A nanobody against a sugar nucleotide-binding protein

A tryptophan on a helix marks this site on a sugar nucleotide-binding protein from Nitrospira sp., with a proline-rich loop and a short strand nearby. Every structure and outcome here is a prediction, with no affinity measurement behind it.

The target: MLPSLYPKATIVRTSLLYDLRTPNGATARLIRAIETDEPYTLFTDEYRCPMWMENLAEVLLKLAGKDYGGILNLGGPEHLNRWDLGMKLLQHFGIAPTPNIQEGTIEESNLIRPPDLTIDSSLAQQLLQTPLLSLEEAQQDAAP

The starting nanobody: EVQLVESGGGLVQAGGSLRLSCVASGINIDDDMMAWYRQPPGNERDWVATIYRGLLFYADSVKGRFTVSRDNAKNTLYLQMNSLEPEDTATYYCWDKAHKIWGQGTLVTVSS

Numbering is sequential along each chain, with no antibody scheme. Mutations are always in the binder, and the residues they touch are the target's. Each step is compared with the parent sequence, the best design so far.

1. What does F57W/K97N do? In CDR2, F57 lies against L90, Q91, I95, A96 and P97; in CDR3, K97 hydrogen-bonds to the I101 backbone. The modelled interface improves greatly, and this becomes the parent sequence. W57 trades L90 for M87 and donates a hydrogen bond to the I95 backbone, which phenylalanine cannot do. N97 keeps the I101 bond, while binder Y37 and K100 gain contact with P99 and Q102, respectively. Either mutation could be responsible.

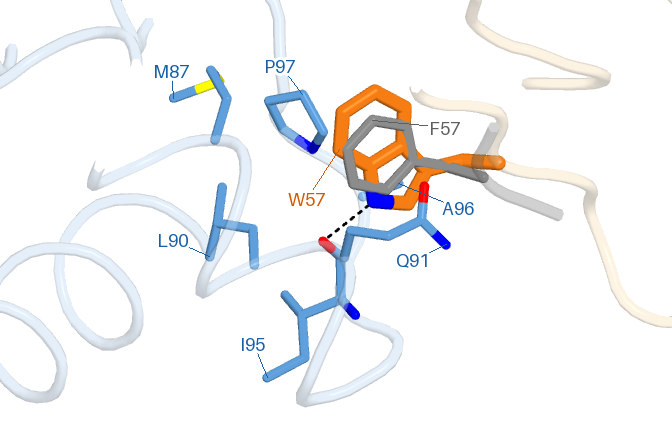
F57W beside target M87, Q91, I95 and P97, with the old side chain gray, the new one orange and the target's residues blue. These views use one predicted model apiece and draw its polar contacts as dashes; a bond that most other predictions lack is treated as absent in the text.

2. How does L55Y/A98K fare? L55 in CDR2 rests on M87, K88 and Q91, while A98 in CDR3 only grazes E103. The modelled interface deteriorates, so the parent sequence stays. Y55 hydrogen-bonds to K88 and K98 reaches E103, but binder positions 55 and 57 both lose M87. That nonpolar contact may be worth more than the additions.

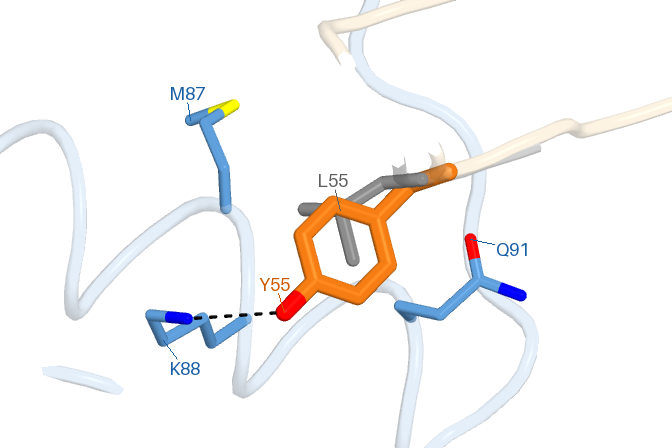
L55Y with target M87, K88 and Q91.

3. What follows from R53A/L55E, where R53 in CDR2 forms a salt bridge with D84 and L55 covers M87, K88 and Q91? The modelled interface deteriorates sharply, leaving no reliable pose, and the pair is dropped. Alanine cannot make the bridge, and glutamate brings charge beside a methionine; either could be costly.

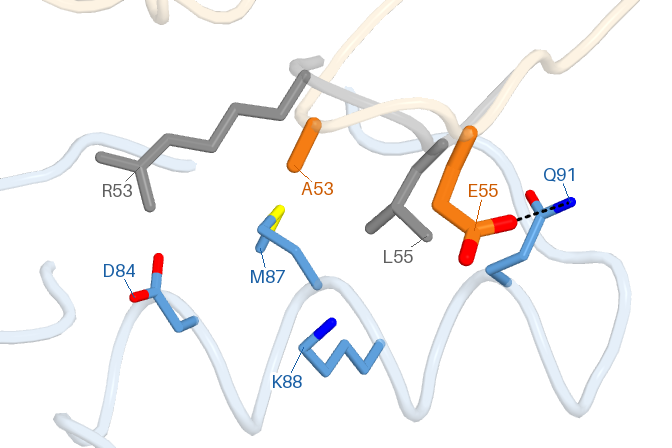
L55E and R53A with target D84, M87, K88 and Q91.

4. Does R53K/K100R matter, given that R53 pairs with D84 and K100 in CDR3 leans on Q102? The modelled interface improves, and both mutations are carried forward. K53 keeps the salt bridge, R100 keeps Q102, and binder A98 settles against E103. Such similar contacts hardly explain the gain.

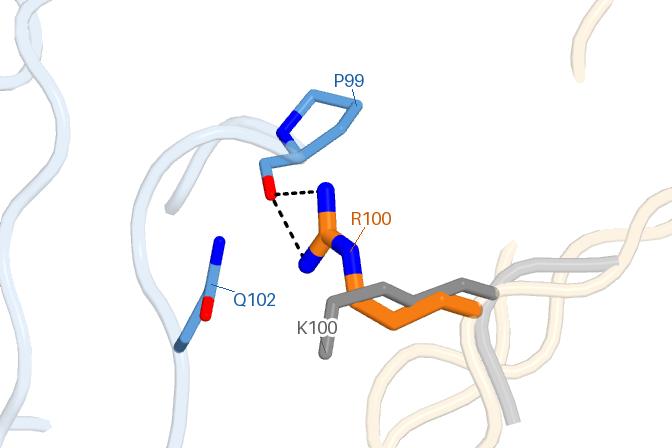
K100R with target P99 and Q102.

5. What about M33L/W57V? M33 in CDR1 touches W83, M87 and P97, and W57 spans the helix and loop. The modelled interface deteriorates so far that no dependable pose emerges, and neither mutation is kept. Valine lacks the indole's reach and hydrogen-bond donor, and branched leucine may fit less well than flexible methionine.

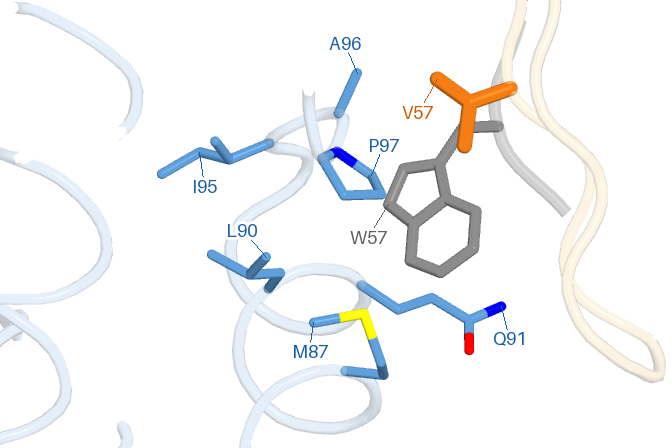
W57V with target M87, Q91, I95 and P97.

6. Where does Y52F/K53M lead? Y52 in CDR2 hydrogen-bonds to W83 and D84, packing against both and M87, while K53 bridges to D84. Here the modelled interface deteriorates, and the parent sequence stands. F52 preserves the packing without the hydrogen bonds, and M53 scarcely meets D84. This part of the helix seems to need polar partners.

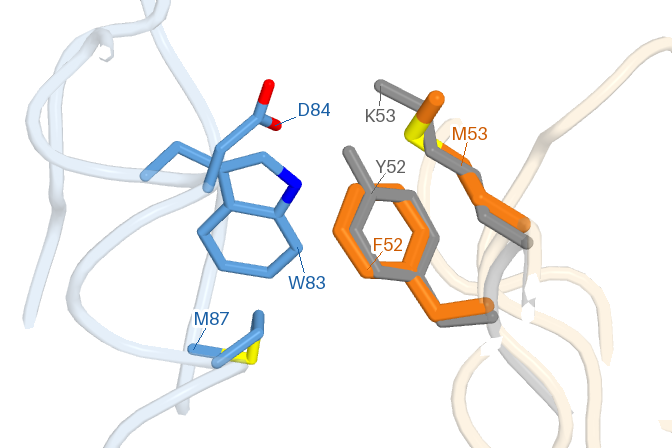
Y52F and K53M with target W83, D84 and M87.

7. How does the strand respond to N97L/A98V, when N97 bonds to the I101 backbone and A98 touches E103? The modelled interface deteriorates markedly, and the pair is discarded. L97 only brushes T98, P99 and I101, and V98 barely reaches E103. Binder Y37 and R100 also lose their contacts. Leucine's side chain cannot hydrogen-bond, which may loosen the whole loop.

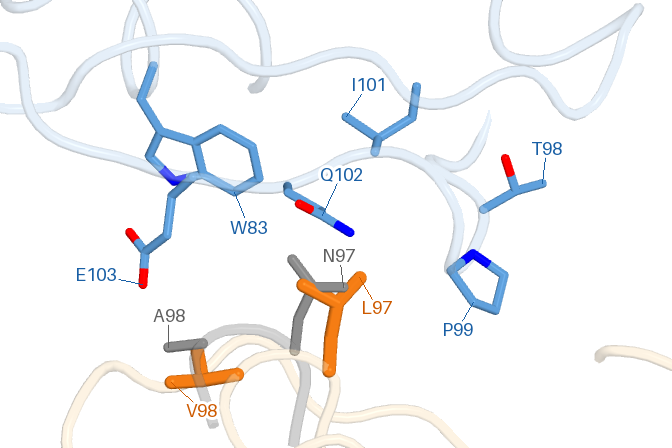
N97L and A98V with target T98, P99, I101 and E103.

8. What happens with W57Q/N97D? The old side chains bond to the backbone at I95 and I101, respectively. The modelled interface deteriorates severely, with no trustworthy pose, so the parent sequence remains. Glutamine can donate a hydrogen bond but has no broad ring, and aspartate loses asparagine's donor, so both plausibly contribute.

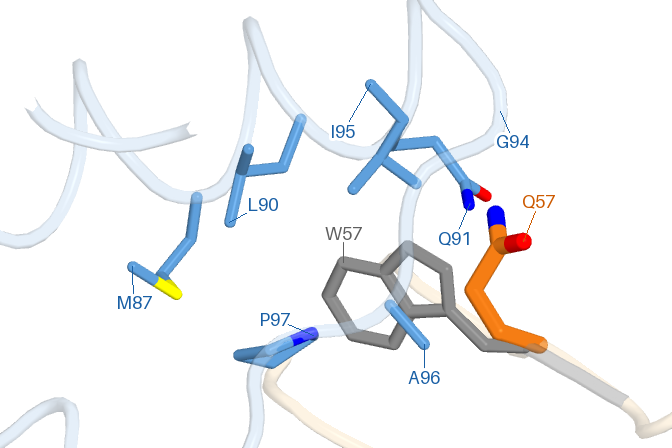
W57Q laid onto the earlier design's pose, with target M87, Q91, I95 and P97.

9. And W57N/A98R, where W57 covers M87, Q91, A96 and P97, and A98 meets E103? Again the modelled interface deteriorates greatly, the pose is uncertain, and the pair is set aside. Asparagine is probably too small to cover that patch; the arginine cannot be judged separately.

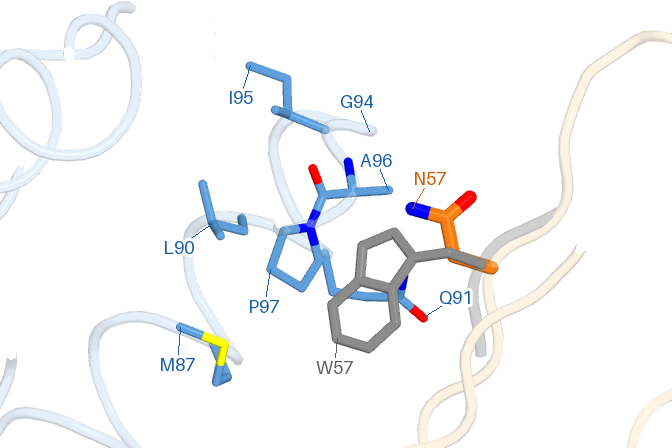
W57N laid onto the earlier design's pose, with target M87, Q91, I95 and P97.

10. What does W57Y/N97L bring, replacing the partners of the I95 and I101 backbones? No convincing pose is found: the modelled interface deteriorates heavily, and the parent sequence holds. Tyrosine is aromatic but places its donor differently. Since N97L also featured in step 7, tyrosine alone cannot be blamed.

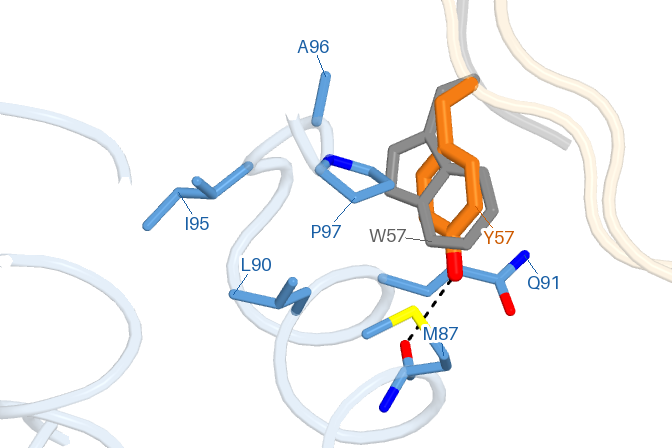
W57Y with target M87, Q91, I95 and P97.

11. How does M33E/R100K compare? M33 sits against W83, M87 and P97, and R100 against Q102. The modelled interface deteriorates, and both mutations are left behind. E33 retains only P97, although binder T50 now touches that proline and K100 adds an E103 backbone bond to its Q102 contact. A carboxylate probably suits the nonpolar cluster poorly, but this step also undoes part of step 4.

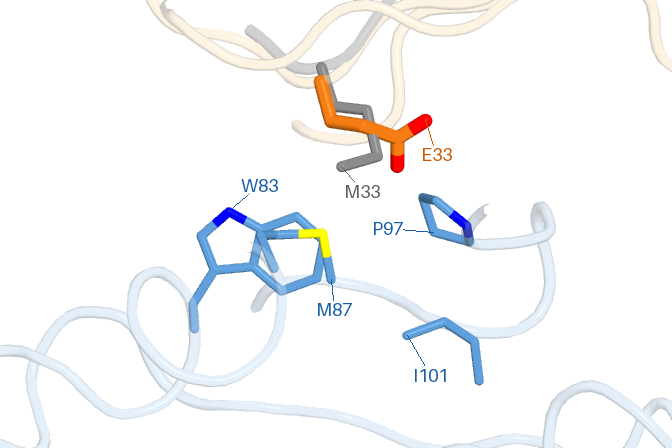
M33E with target W83, M87, P97 and I101.

12. What comes of W57L/N97S, with W57 lying across helix and loop and N97 bonded to I101? The modelled interface deteriorates steeply and no firm pose remains, so neither is adopted. Leucine offers less surface and no side-chain donor, while serine may be too short to reach the strand.

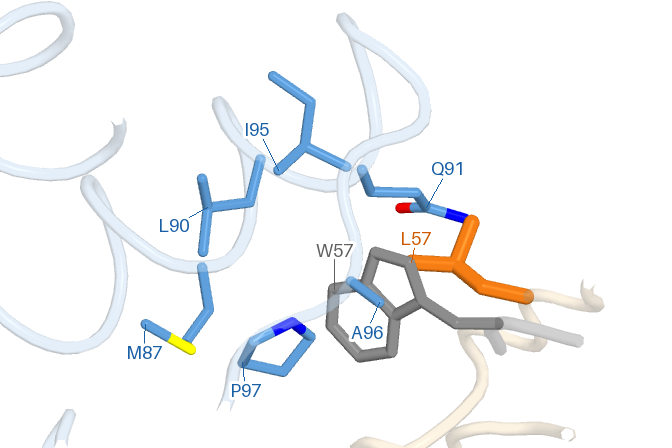
W57L with target M87, Q91, I95 and P97.

13. What is the effect of Y52R/W57F? Y52 bonds to W83 and D84, and W57 to the I95 backbone. The modelled interface deteriorates drastically, with no credible pose, and the parent sequence is retained. The starting design had a defined pose with F57, which suggests that arginine, lacking tyrosine's ring, shares the cost.

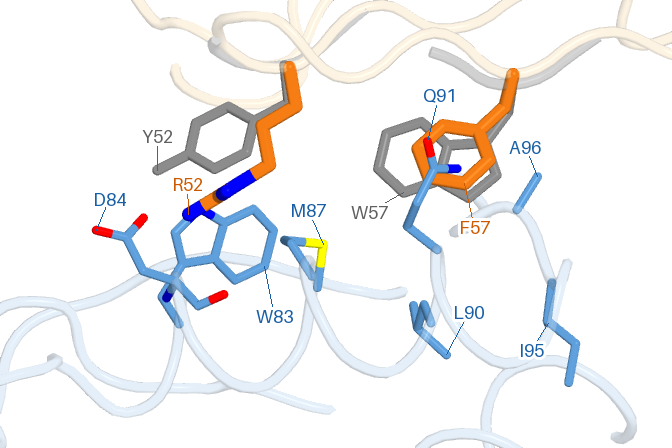
W57F and Y52R laid onto the earlier design's pose, with target W83, D84, M87 and I95.

14. What does G54D/A98K change, when G54 in CDR2 has no lasting target contact and A98 rests on E103? The modelled interface improves, giving a new parent sequence. D54 also makes no steady contact, and K98 lies against E103, where opposite charges may help, though no salt bridge appears. In this design binder N97 also bonds to Q102, and R100 to the P99 backbone. A98K was part of the setback in step 2, so its own share is unclear.

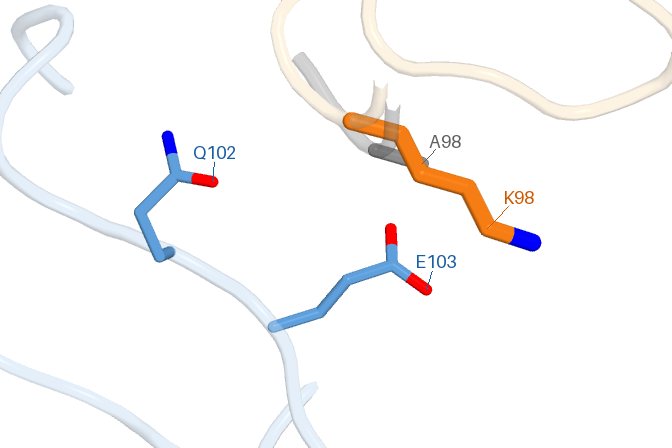
A98K with target Q102 and E103.

15. How about Y52M/N97Q? Y52 bonds to W83 and D84; N97 bonds to the I101 backbone and twice to Q102. With this pair the modelled interface deteriorates, and the parent sequence is unchanged. M52 packs against W83, D84 and M87 without hydrogen bonds. Q97 keeps I101 and touches W83 but gives up Q102, and binder R100 loses its P99 bond. The thinner hydrogen-bond network is the likely cause.

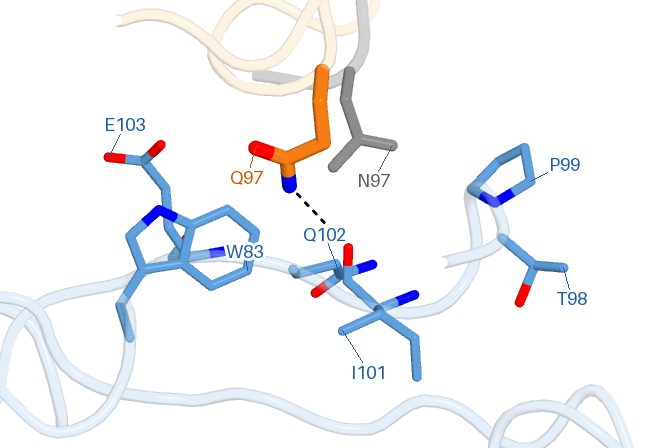
N97Q with target W83, I101 and Q102.

16. What does L55V/N97T do, given L55 on M87, K88 and Q91, and N97 bonded to I101 and Q102? The modelled interface deteriorates substantially, and the pair is not kept. V55 holds only Q91, and T97 hardly touches the strand. Binder L56 loses its backbone bond to Q91, while R100 swaps its P99 bond for one to Q102. Both replacements branch close to the backbone and probably lack the necessary reach.

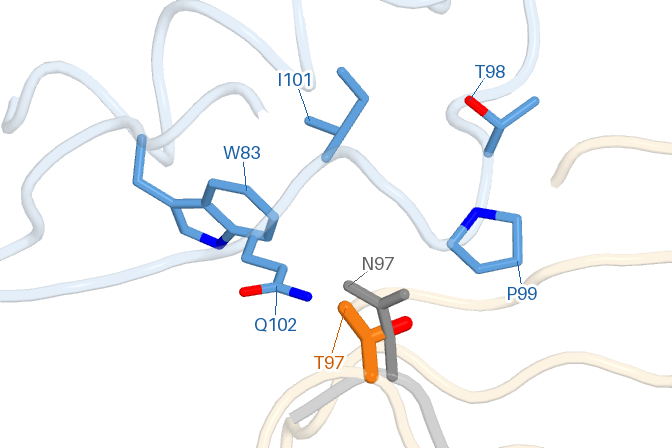
N97T with target P99, I101 and Q102.

The best design comes from step 14 and carries R53K/G54D/F57W/K97N/A98K/K100R. Its modelled interface improves greatly on the start and is predicted with confidence.

Its sequence: EVQLVESGGGLVQAGGSLRLSCVASGINIDDDMMAWYRQPPGNERDWVATIYKDLLWYADSVKGRFTVSRDNAKNTLYLQMNSLEPEDTATYYCWDNKHRIWGQGTLVTVSS

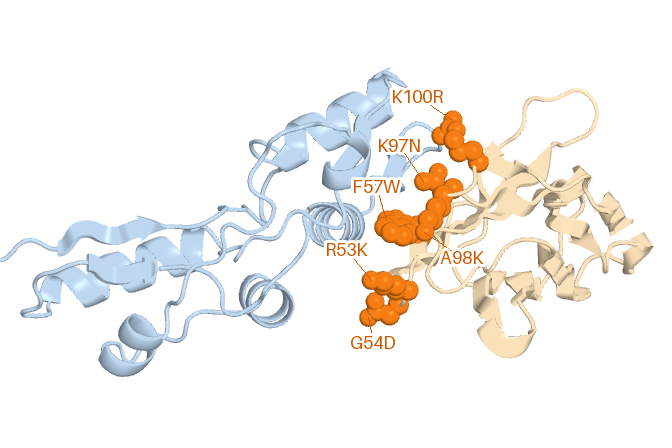
The whole final complex, with the target pale blue, the binder pale orange and the side chains that differ from the start as orange spheres.

What does this target want? Because mutations came in pairs, individual preferences are inferences. The predictions favor tryptophan at binder position 57, covering helix and loop while bonding to the I95 backbone, and asparagine at 97, bonding to I101 and Q102. Against the target's W83, D84 and M87, they favor nonpolar M33 and L55, the ring and hydroxyl of Y52, and a positive charge at 53. Binder K98 and R100 line the strand, while Y37, W47 and W95 support the loop contact. They argue against shrinking position 57, replacing N97, placing acids beside the target's M87, or removing the polar partners of its D84.